# Side-chain replacements in an antibody Fv against ribosomal RNA large subunit methyltransferase E

Target, ribosomal RNA large subunit methyltransferase E from the Parcubacteria group: MYRKDRKEEYYTKKAKKEGYPARSVYKLKEIDETFGVIKEGDLVLDLGSAPGSWLSYISKKAGKVYGIDENETEIGGDNIVFIRKDINDESVLDMIRGLKFDSVVADLSPKTTGIRFLDSGLSLELSERAFFIAKKVLKEGGDFVCKIFESQESSDFIKSIGPSFKMIKRFRPKAVLRKSKEFYIVAKGFKKSKLTLGDCSESSFCVKVK

Starting Fv, with heavy (HC) and light (LC) chains each numbered sequentially: VH: QVQLQESGPGLVKPSETLSLTCTVSGFSSPVPFIHWVRQAPGKGLEWLGVILKNGQAAYNTPFTSRLTISVDTSKNQFSLKLSSVTAADTAVYYCARSRYSVFDHWGQGTLVTVSS VL: EIVLTQSPDFQSVTPKEKVTITCRASQSVGDNLHWYQQKPDQSPKLLIKHGSLLMSGIPSRFSGSGSGTDFTLTINSLEAEDAATYYCQQLRNAPLTFGQGTKLEIK

A model of the two together, with the target as the first chain:
């Protein structure tokens, strides 16, 4: 348990002073320092990369980073490829065809409707899409980091993806606001050849709903 | 590929309950949003409500006392029941799937006429 | 509740003309404003999402603009198959609402 209200305010002020759009960069920094998900020379995919806080951090450590977001970013560099697309657009996979990533990171949030169960469901839909993309593009042994908002349904989702990785940890960075229900999963060691492809296709539902 | 199909009786008597079913196939998400939208003859689109596959539903304000939307997960069927109908409830009824607040898949629609 | 008001309600137009349809929201919807086309006896079809993002497979003569409260759907060089009713829609705030519709007829 973290008693860091003043540190959370500190990170918000620090991000402003250093020209980052939000303290979200320090969330990824803490995840990476704890779990080693971004290494020198890595090829990294950043889903939901605008305005660019995570993209900027990754580009300084990795060999190359691909960012995907429907919104614009002003972050650029010789090792940054930015794709302006909605991650739900089917063409996204074609645009990264032939690439195999060492890590996929996703810091996605939906636009809010004001109805709690709708907003929670929209958030989880983004997390599932991020995993669907990760399954297609991660190297064997690769890592997946994804924002999750706590709910019954998100717990079921995390259980469903567990067999695809050597290890999954739930992690709440110190930079997360105290009252937020967000946390991250850090899934390490992707097992591409271990997936059972049974009846869990795009045209079927793998999770039972009561 | 997502497909939606409405079914139910085309004629309902006043004061009775209108009952429709939407059968959905091809879901690619564990959290599908299914909406009901209606359109009176010659009129515009009117949102009735939304349901998640987990059974949580929200309704447009005028319908909160008369409308129930439900799901049978074993059959991938979403149901609409509208009680105490009048001629004003005569419309084409659509079910539709949404992603990120937009309707990307619609059923064909089914006309329900409320008449004596 | 957010009321969406379209203009005009109805327009009879000649092929090749430029057509502009407006949608005004009673309060800001940001970019949560989407356009649908409905041809006679058909279900609505999504044309443009988030004010300006043209859906795959929609002809480039369609475009959208605006944010906040004032939005425009533009059809450059109208074609006969564009005869339809056009609706705007939001879910920035519940309840979800549609505009009243704009019917285009081709003369």
């Amino acid at each position: 348990m973290y008693r860091k209200d003043r540190k959370e305010e500190y990170y918000t002020k620090k991000a402003k002073k250093e020209g980052y759009p939000a303290r979200s960069v320090y969330k990824l920094k803490e995840i990476d320092e704890t779990f080693g998900v971004i290494k020198e020379g890595d090829l990294v995919l950043d889903l939901g990369s605008a305005p660019g806080s995570w993209l900027s951090y990754i580009s300084k450590k990795a060999g190359k980073v691909y960012g995907i977001d429907e919104n614009e970013t002003e972050i650029g560099g010789d090792n940054i490829v930015f794709i302006r697309k909605d991650i739900n657009d089917e063409s996204v996979l074609d645009m990264i065809r032939g690439l195999k990533f060492d890590s996929v990171v996703a810091d996605l949030s939906p636009k809010t409707t004001g109805i709690r169960f709708l907003d929670s469901g929209l958030s989880l839909e983004l997390s599932e899409r991020a995993f669907f993309i990760a399954k297609k593009v991660l190297k064997e042994g690769g890592d997946f980091v994804c924002k999750i908002f706590e709910s019954q349904e998100s717990s079921d989702f995390i259980k469903s993806i567990g067999p695809s990785f050597k290890m999954i940890k739930r992690f709440r960075p110190k930079a997360v606001l105290r009252k937020s229900k967000e946390f991250y999963i850090v899934a390490k060691g992707f097992k591409k050849s271990k997936l059972t492809l049974g009846d869990c296709s795009e045209s079927s539902f793998c999770v039972k709903v009561k | 590929q997502v497909q939606l199909q409405e079914s139910g009786p085309g004629l309902v008597k006043p004061s009775e309950t209108l009952s429709l079913t939407c059968t959905v196939s091809g879901f690619s998400s564990p959290v599908p949003f299914i909406h009901w939208v209606r359109q009176a003859p010659g009129k515009g689109l009117e949102w009735l409500g939304v349901i998640l596959k987990n059974g949580q539903a929200a309704y447009n304000t005028p319908f909160t006392s008369r409308l129930t939307i439900s799901v049978d997960t074993s059959k991938n069927q979403f149901s609409l029941k509208l009680s105490s109908v009048t001629a004003a409830d005569t419309a084409v009824y659509y079910c539709a799937r949404s992603r990120y607040s937009v309707f990307d898949h619609w059923g064909q629609g089914t006309l329900v006429t409320v008449s004596s | 509740e957010i009321v969406l008001t379209q203009s005009p309600d109805f327009q009879s137009v000649t092929p090749k003309e430029k057509v502009t349809i407006t949608c005004r929201a009673s309060q800001s919807v940001g970019d949560n404003l989407h356009w649908y086309q409905q041809k006679p006896d058909q279900s609505p079809k999504l044309l443009i999402k988030h004010g300006s993002l043209l859906m795959s497979g929609i002809p480039s003569r369609f475009s959208g603009s605006g944010s906040g409260t004032d939005f425009t759907l533009t059809i450059n060089s109208l074609e006969a198959e564009d005869a339809a009713t056009y609706y705007c829609q939001q879910l920035r705030n519940a309840p979800l609402t549609f505009g009243q519709g704009t019917k285009l007829e081709i003369k």

Every structure and outcome here is a computed prediction, with no binding measurements behind it.

## LC Arg92Phe

Is the Fv predicted to bind worse after LC Arg92Phe than the template, the best design so far (here, the starting Fv)?

Result: No, predicted binding is about the same, and the template stays. In CDR-L3, arginine only grazes target Thr112 and Thr113. Phenylalanine rests against Lys111 of the same target loop and the pose shifts, without net benefit.

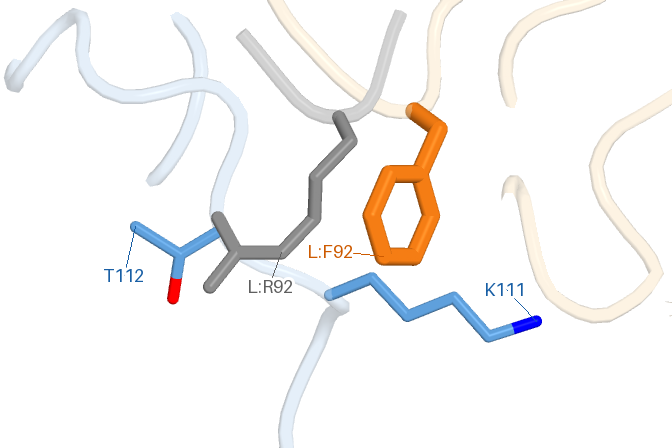
LC Arg92Phe beside target Lys111 and Thr112, with the old side chain gray, the new one orange and target residues blue. These views use one predicted model apiece and draw its polar contacts as dashes; the text goes by what most predictions agree on, which may be fewer bonds.

## HC Gln56Trp

Does HC Gln56Trp give better predicted affinity than the template has?

Result: No, predicted affinity is far poorer. The CDR-H2 glutamine lies against target Phe117, while the tryptophan design has no reliable bound arrangement. The indole may be too bulky to fit there, and glutamine stays.

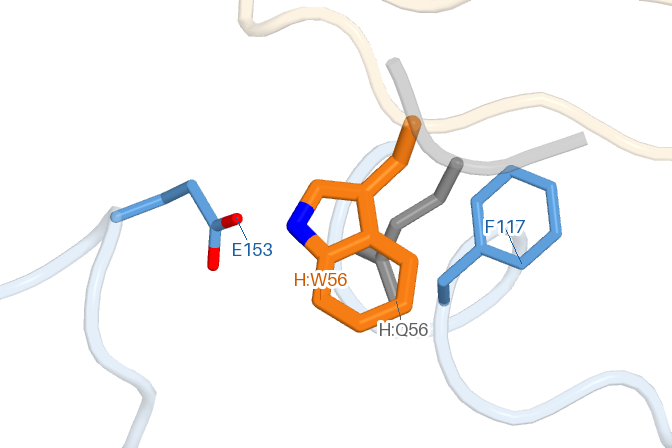
HC Gln56Trp with target Phe117 and Glu153.

## HC Pro30Leu

How would HC Pro30Leu change engagement with the target?

Result: Modelled engagement is essentially unchanged. Proline, in CDR-H1, just brushes target Glu128, whereas leucine reaches Asp156 and Phe157 on a target helix. The added contact brings no evident gain, so the template keeps proline.

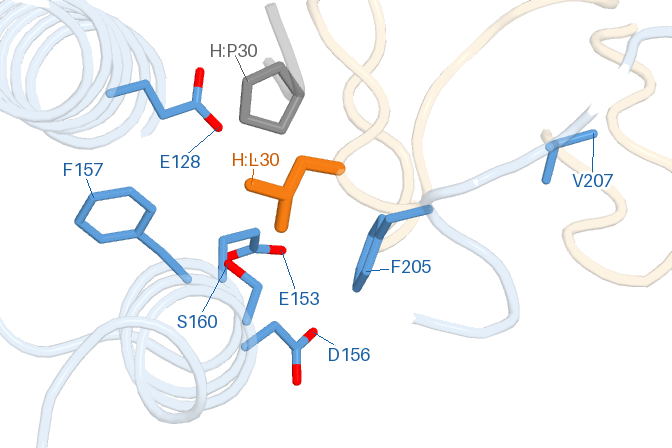
HC Pro30Leu near target Glu128, Asp156 and Phe157.

## HC Phe33Ile

Is the Fv expected to bind worse than the template after HC Phe33Ile?

Result: No, it is predicted to bind better, and this design becomes the template. The CDR-H1 phenylalanine covers Leu118, Gly121 and Leu122 on a target helix. Isoleucine keeps both leucines and meets target Glu125 instead of Gly121. The Fv repositions, and LC His50 gains contact with target Lys111. A smaller, branched hydrophobic group may let the two surfaces settle together better.

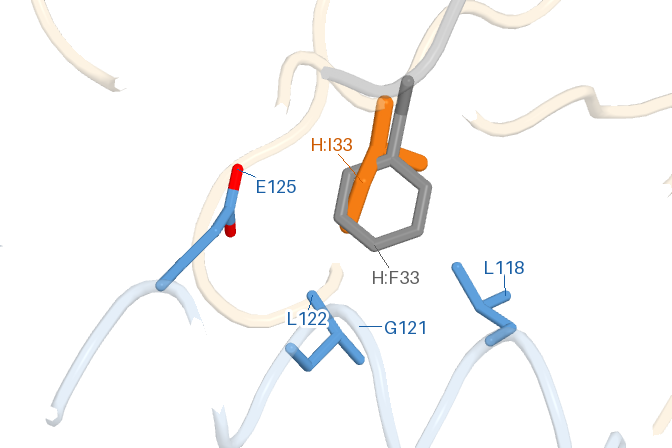
HC Phe33Ile with target Leu118, Gly121, Leu122 and Glu125.

## HC Ile33Leu

Does HC Ile33Leu improve on the template's predicted affinity?

Result: No, computed affinity is far poorer. Isoleucine's fit against target Leu118, Leu122 and Glu125 gives way to an uncertain placement of the Fv. Leucine has the same size but branches one carbon farther out, which suggests that shape matters as well as hydrophobicity.

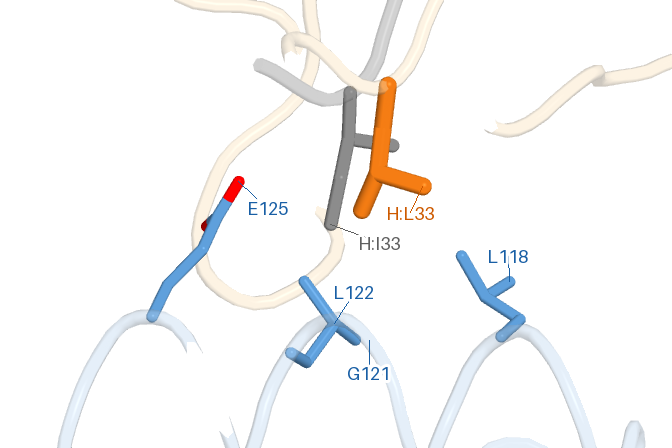
HC Ile33Leu facing target Leu118, Leu122 and Glu125.

## HC Ile33Arg

What would HC Ile33Arg do to engagement?

Result: It greatly weakens predicted engagement. Arginine could in principle pair with target Glu125, which isoleucine touches, but no dependable complex emerges. A long, charged side chain probably suits target Leu118 and Leu122 poorly.

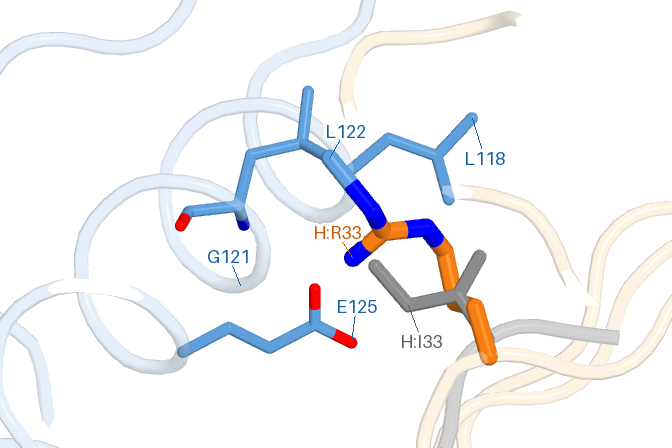
HC Ile33Arg with target Leu118, Leu122 and Glu125.

## HC Tyr100Leu

Does HC Tyr100Leu make a worse predicted binder than the template?

Result: Yes, it is predicted to bind worse. The CDR-H3 tyrosine hydrogen-bonds to target Asn88 and lies against both it and Leu126. Leucine retains target Leu126 and makes a backbone hydrogen bond to Glu125, but loses Asn88. HC Val31 also gains contact with target Leu124. These gains apparently do not replace the ring's reach, and tyrosine stays.

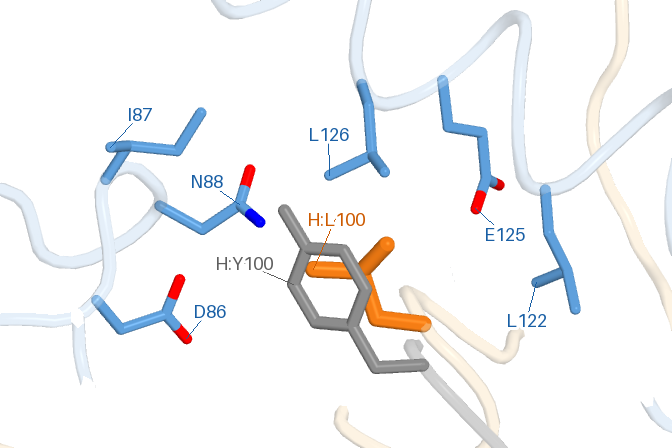
HC Tyr100Leu among target Asn88, Glu125 and Leu126.

## LC Leu91Ser

Does LC Leu91Ser give better computed affinity than the template has?

Result: No, computed affinity is about equal, so leucine stays. It sits in CDR-L3 against target Thr113, while the smaller serine scarcely reaches Thr112 and Thr113. HC Arg99 picks up target Asn88, so the lost packing may be either minor or offset.

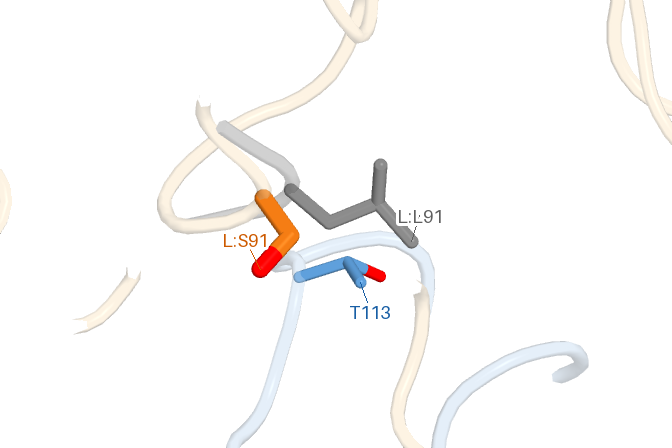
LC Leu91Ser beside target Thr113.

## LC Asp31Pro

How would LC Asp31Pro alter engagement with the target?

Result: It weakens modelled engagement. The CDR-L1 aspartate forms a salt bridge with target Lys111, which uncharged proline only skims. Losing the charge pair is a likely cause, although proline may also constrain the loop.

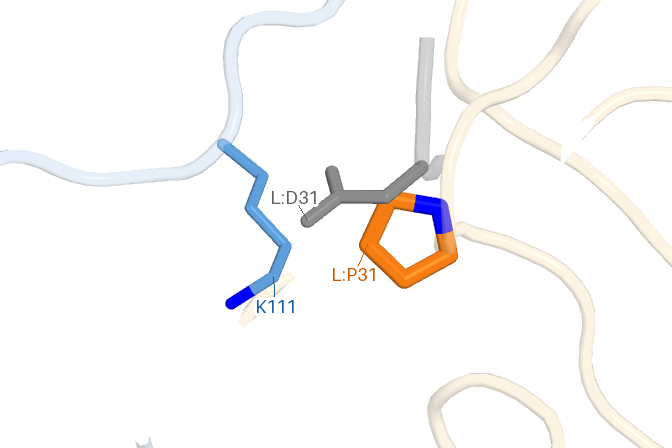
LC Asp31Pro beside target Lys111.

## HC Gln56Trp alongside HC Ile33

With isoleucine now at HC position 33, is the Fv predicted to bind worse than the template after HC Gln56Trp?

Result: Yes, predicted binding is far worse. Glutamine still leans on target Phe117, and tryptophan again leaves the Fv without a trustworthy placement. The same outcome in both backgrounds points to a local problem, plausibly bulk.

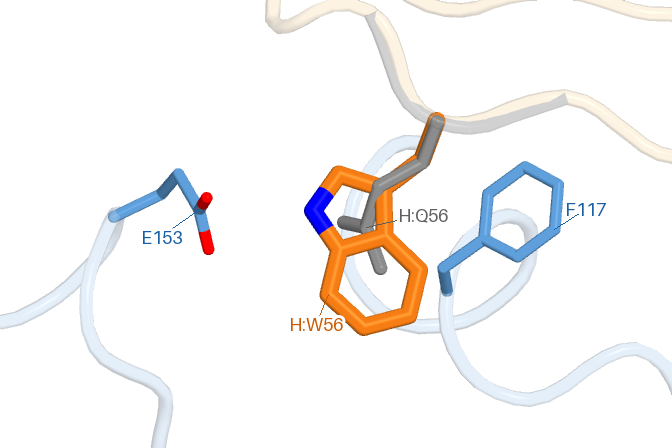
HC Gln56Trp laid onto the earlier design's pose, with target Phe117 and Glu153.

## HC Ile33Asn

Does HC Ile33Asn raise predicted affinity above the template's?

Result: No, predicted affinity falls sharply. Isoleucine nestles against target Leu118, Leu122 and Glu125, but asparagine yields no convincing docking. Its polar amide is presumably a poor partner for the leucines, and isoleucine stays.

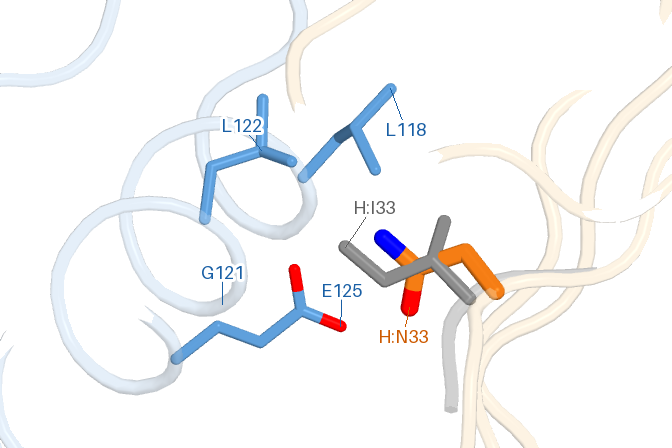
HC Ile33Asn facing target Leu118, Leu122 and Glu125.

## HC Lys53Asn

How would HC Lys53Asn change engagement?

Result: It strengthens predicted engagement, and this design becomes the template. Neither residue at this CDR-H2 position holds a lasting contact with the target. Elsewhere, HC Tyr100 gains target Arg129 but gives up Leu126 and its hydrogen bond to Asn88. LC Leu91 loses its packing against target Thr113, and LC Asp31 nears the like-charged target Glu70. These mixed changes do not explain the improvement.

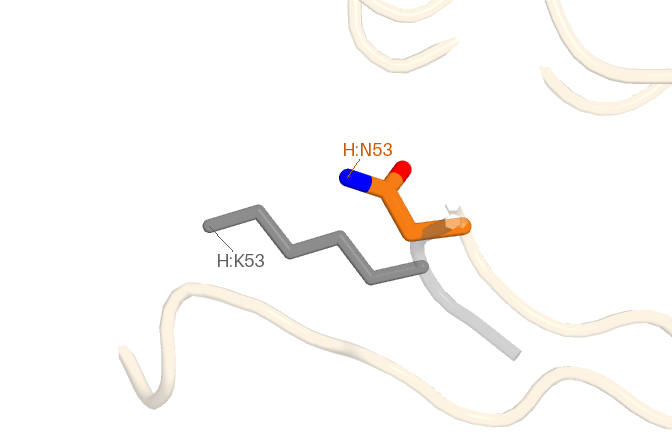
HC Lys53Asn, with no target residue close enough to draw.

## HC Gln56Asn

Is the Fv a worse predicted binder than the template after HC Gln56Asn?

Result: Yes, it is modelled to bind worse. Both amides touch target Phe117, though asparagine is one methylene shorter. HC Tyr100 trades target Arg129 back for Leu126 and the Asn88 hydrogen bond. Target Glu70 gains a salt bridge with LC Lys49 and is no longer close to LC Asp31. Several of these changes look favorable, so the contacts leave the loss unexplained. Glutamine stays.

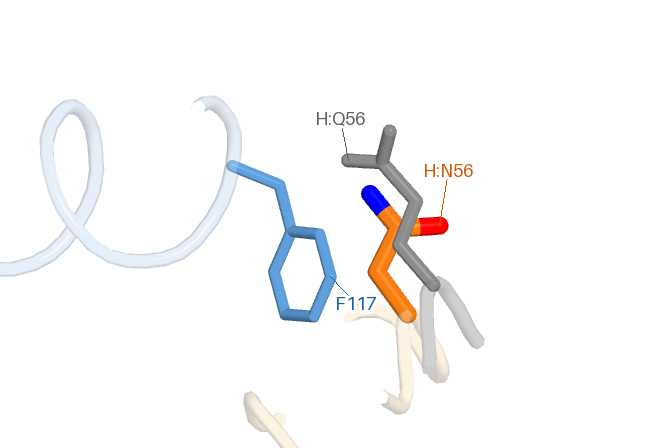
HC Gln56Asn beside target Phe117.

## HC Pro30Phe

Does HC Pro30Phe give better predicted affinity than the template has?

Result: Yes, predicted affinity is far better, and the replacement joins the template. Proline has no consistent target contact in this background. Phenylalanine settles among target Glu128, Asp156, Phe157, Ser160, Cys200 and Ser203, and its backbone hydrogen-bonds to Glu128. As the pose adjusts, HC Val31 meets target Gly121 and Leu124, and LC Lys49 forms a salt bridge with target Asp89.

The ring probably fills a recess that proline leaves empty, and removing proline frees a backbone NH. Leucine also frees that group yet was neutral, which suggests that the ring matters, although leucine was tried on an earlier template.

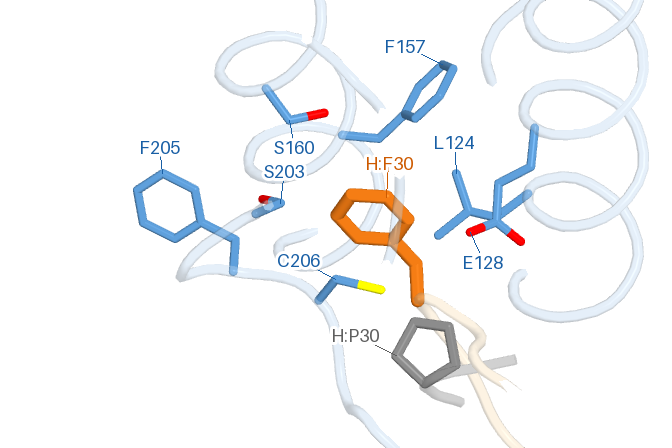
HC Pro30Phe among target Glu128, Phe157, Ser160 and Ser203.

## HC Pro32Leu

What would HC Pro32Leu do to engagement?

Result: It leaves computed engagement about the same, so proline stays. This CDR-H1 proline touches Val207 on a target strand, while leucine finds no regular partner. HC Val31 gains target Glu125. LC Lys49 loses its packing against target Asp86 and its salt bridge to Asp89, and LC His50 its packing against target Glu70. These contacts seem dispensable or readily offset.

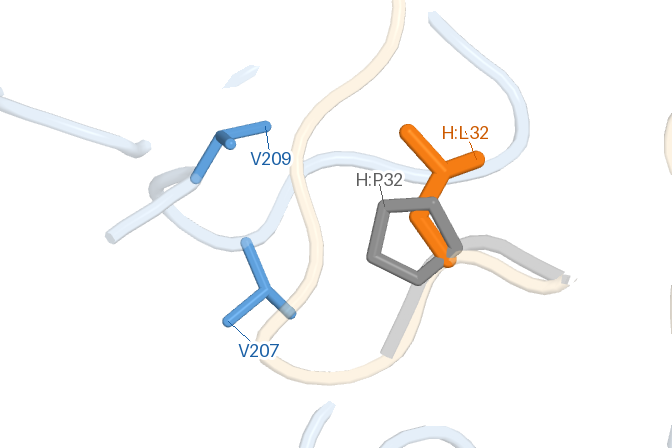
HC Pro32Leu near target Val207 and Val209.

## HC Tyr100Asn

Is the Fv expected to bind worse than the template after HC Tyr100Asn?

Result: Yes, it is predicted to bind far worse. Tyrosine spans target Asn88, Glu125 and Arg129, with a backbone hydrogen bond to Glu125. Asparagine makes only glancing contact with target Asp86, Asn88 and Leu122, and is probably too small to span the site. HC Phe30 also loses target Asp156, and HC Val31 loses target Gly121. New contacts, including a salt bridge from LC Lys49 to target Glu70, do not compensate.

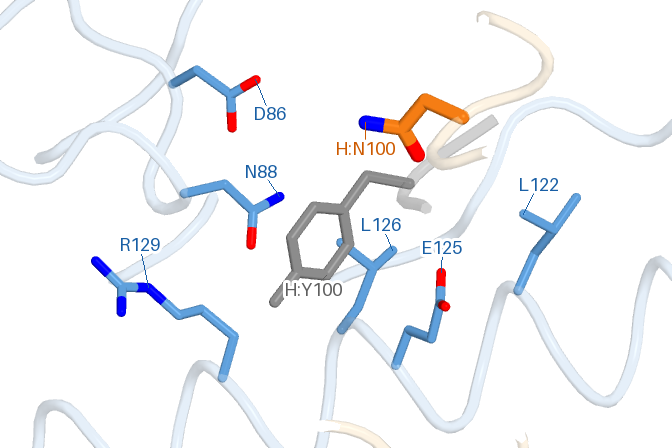
HC Tyr100Asn among target Asp86, Asn88, Glu125 and Arg129.

## HC Tyr100Glu

Does HC Tyr100Glu improve on the template's computed affinity?

Result: No, computed affinity is far poorer, and tyrosine stays. Glutamate hydrogen-bonds to target Asn88 but lacks tyrosine's packing against Glu125 and Arg129, and it brings negative charge close to target Glu70 and Asp86. The pose moves, and the salt bridge between LC Lys49 and target Asp89 breaks. Repulsion likely adds to the cost of losing the ring.

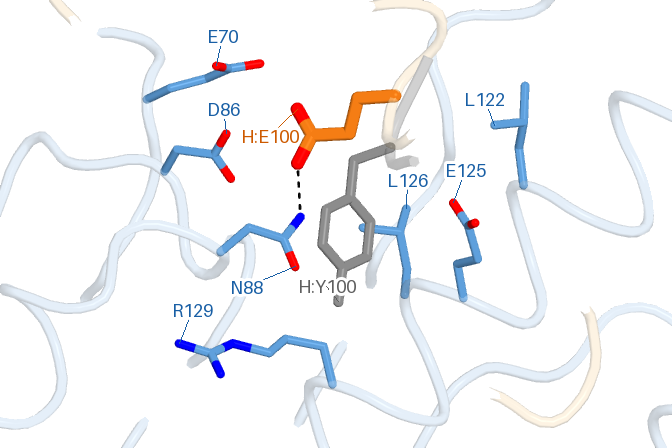
HC Tyr100Glu among target Glu70, Asp86, Asn88 and Glu125.

## What this target wants from a binder

The best design combines HC Phe33Ile, Lys53Asn and Pro30Phe. Its interface is modelled with confidence, and it is predicted to bind far better than the starting Fv.

Its sequence: VH: QVQLQESGPGLVKPSETLSLTCTVSGFSSFVPIIHWVRQAPGKGLEWLGVILNNGQAAYNTPFTSRLTISVDTSKNQFSLKLSSVTAADTAVYYCARSRYSVFDHWGQGTLVTVSS VL: EIVLTQSPDFQSVTPKEKVTITCRASQSVGDNLHWYQQKPDQSPKLLIKHGSLLMSGIPSRFSGSGSGTDFTLTINSLEAEDAATYYCQQLRNAPLTFGQGTKLEIK

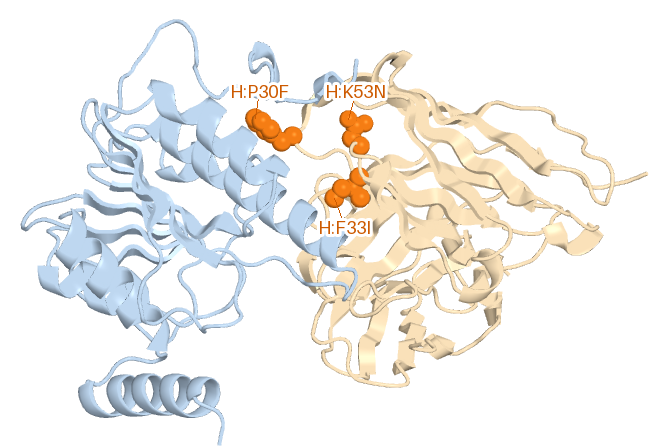
The whole final complex, with the target pale blue, the binder pale orange and side chains that differ from the start as orange spheres.

The predictions favor a heavy chain fitted closely to the target's helices. They prefer phenylalanine at HC 30, reaching toward target Phe157, and compact, beta-branched isoleucine at HC 33, against target Leu118 and Leu122. They also favor glutamine at HC 56 beside target Phe117, and tyrosine's broad ring at HC 100 across target Asn88, Glu125 and Arg129. Aspartate at LC 31 supplies a charge partner for target Lys111. Asparagine is preferred to lysine at HC 53, for reasons the contacts do not reveal.

LC 91, LC 92 and HC 32 tolerate the replacements tried. The predictions argue against leucine, arginine or asparagine at HC 33, a bulkier or shorter side chain at HC 56, a smaller or acidic one at HC 100, and proline at LC 31.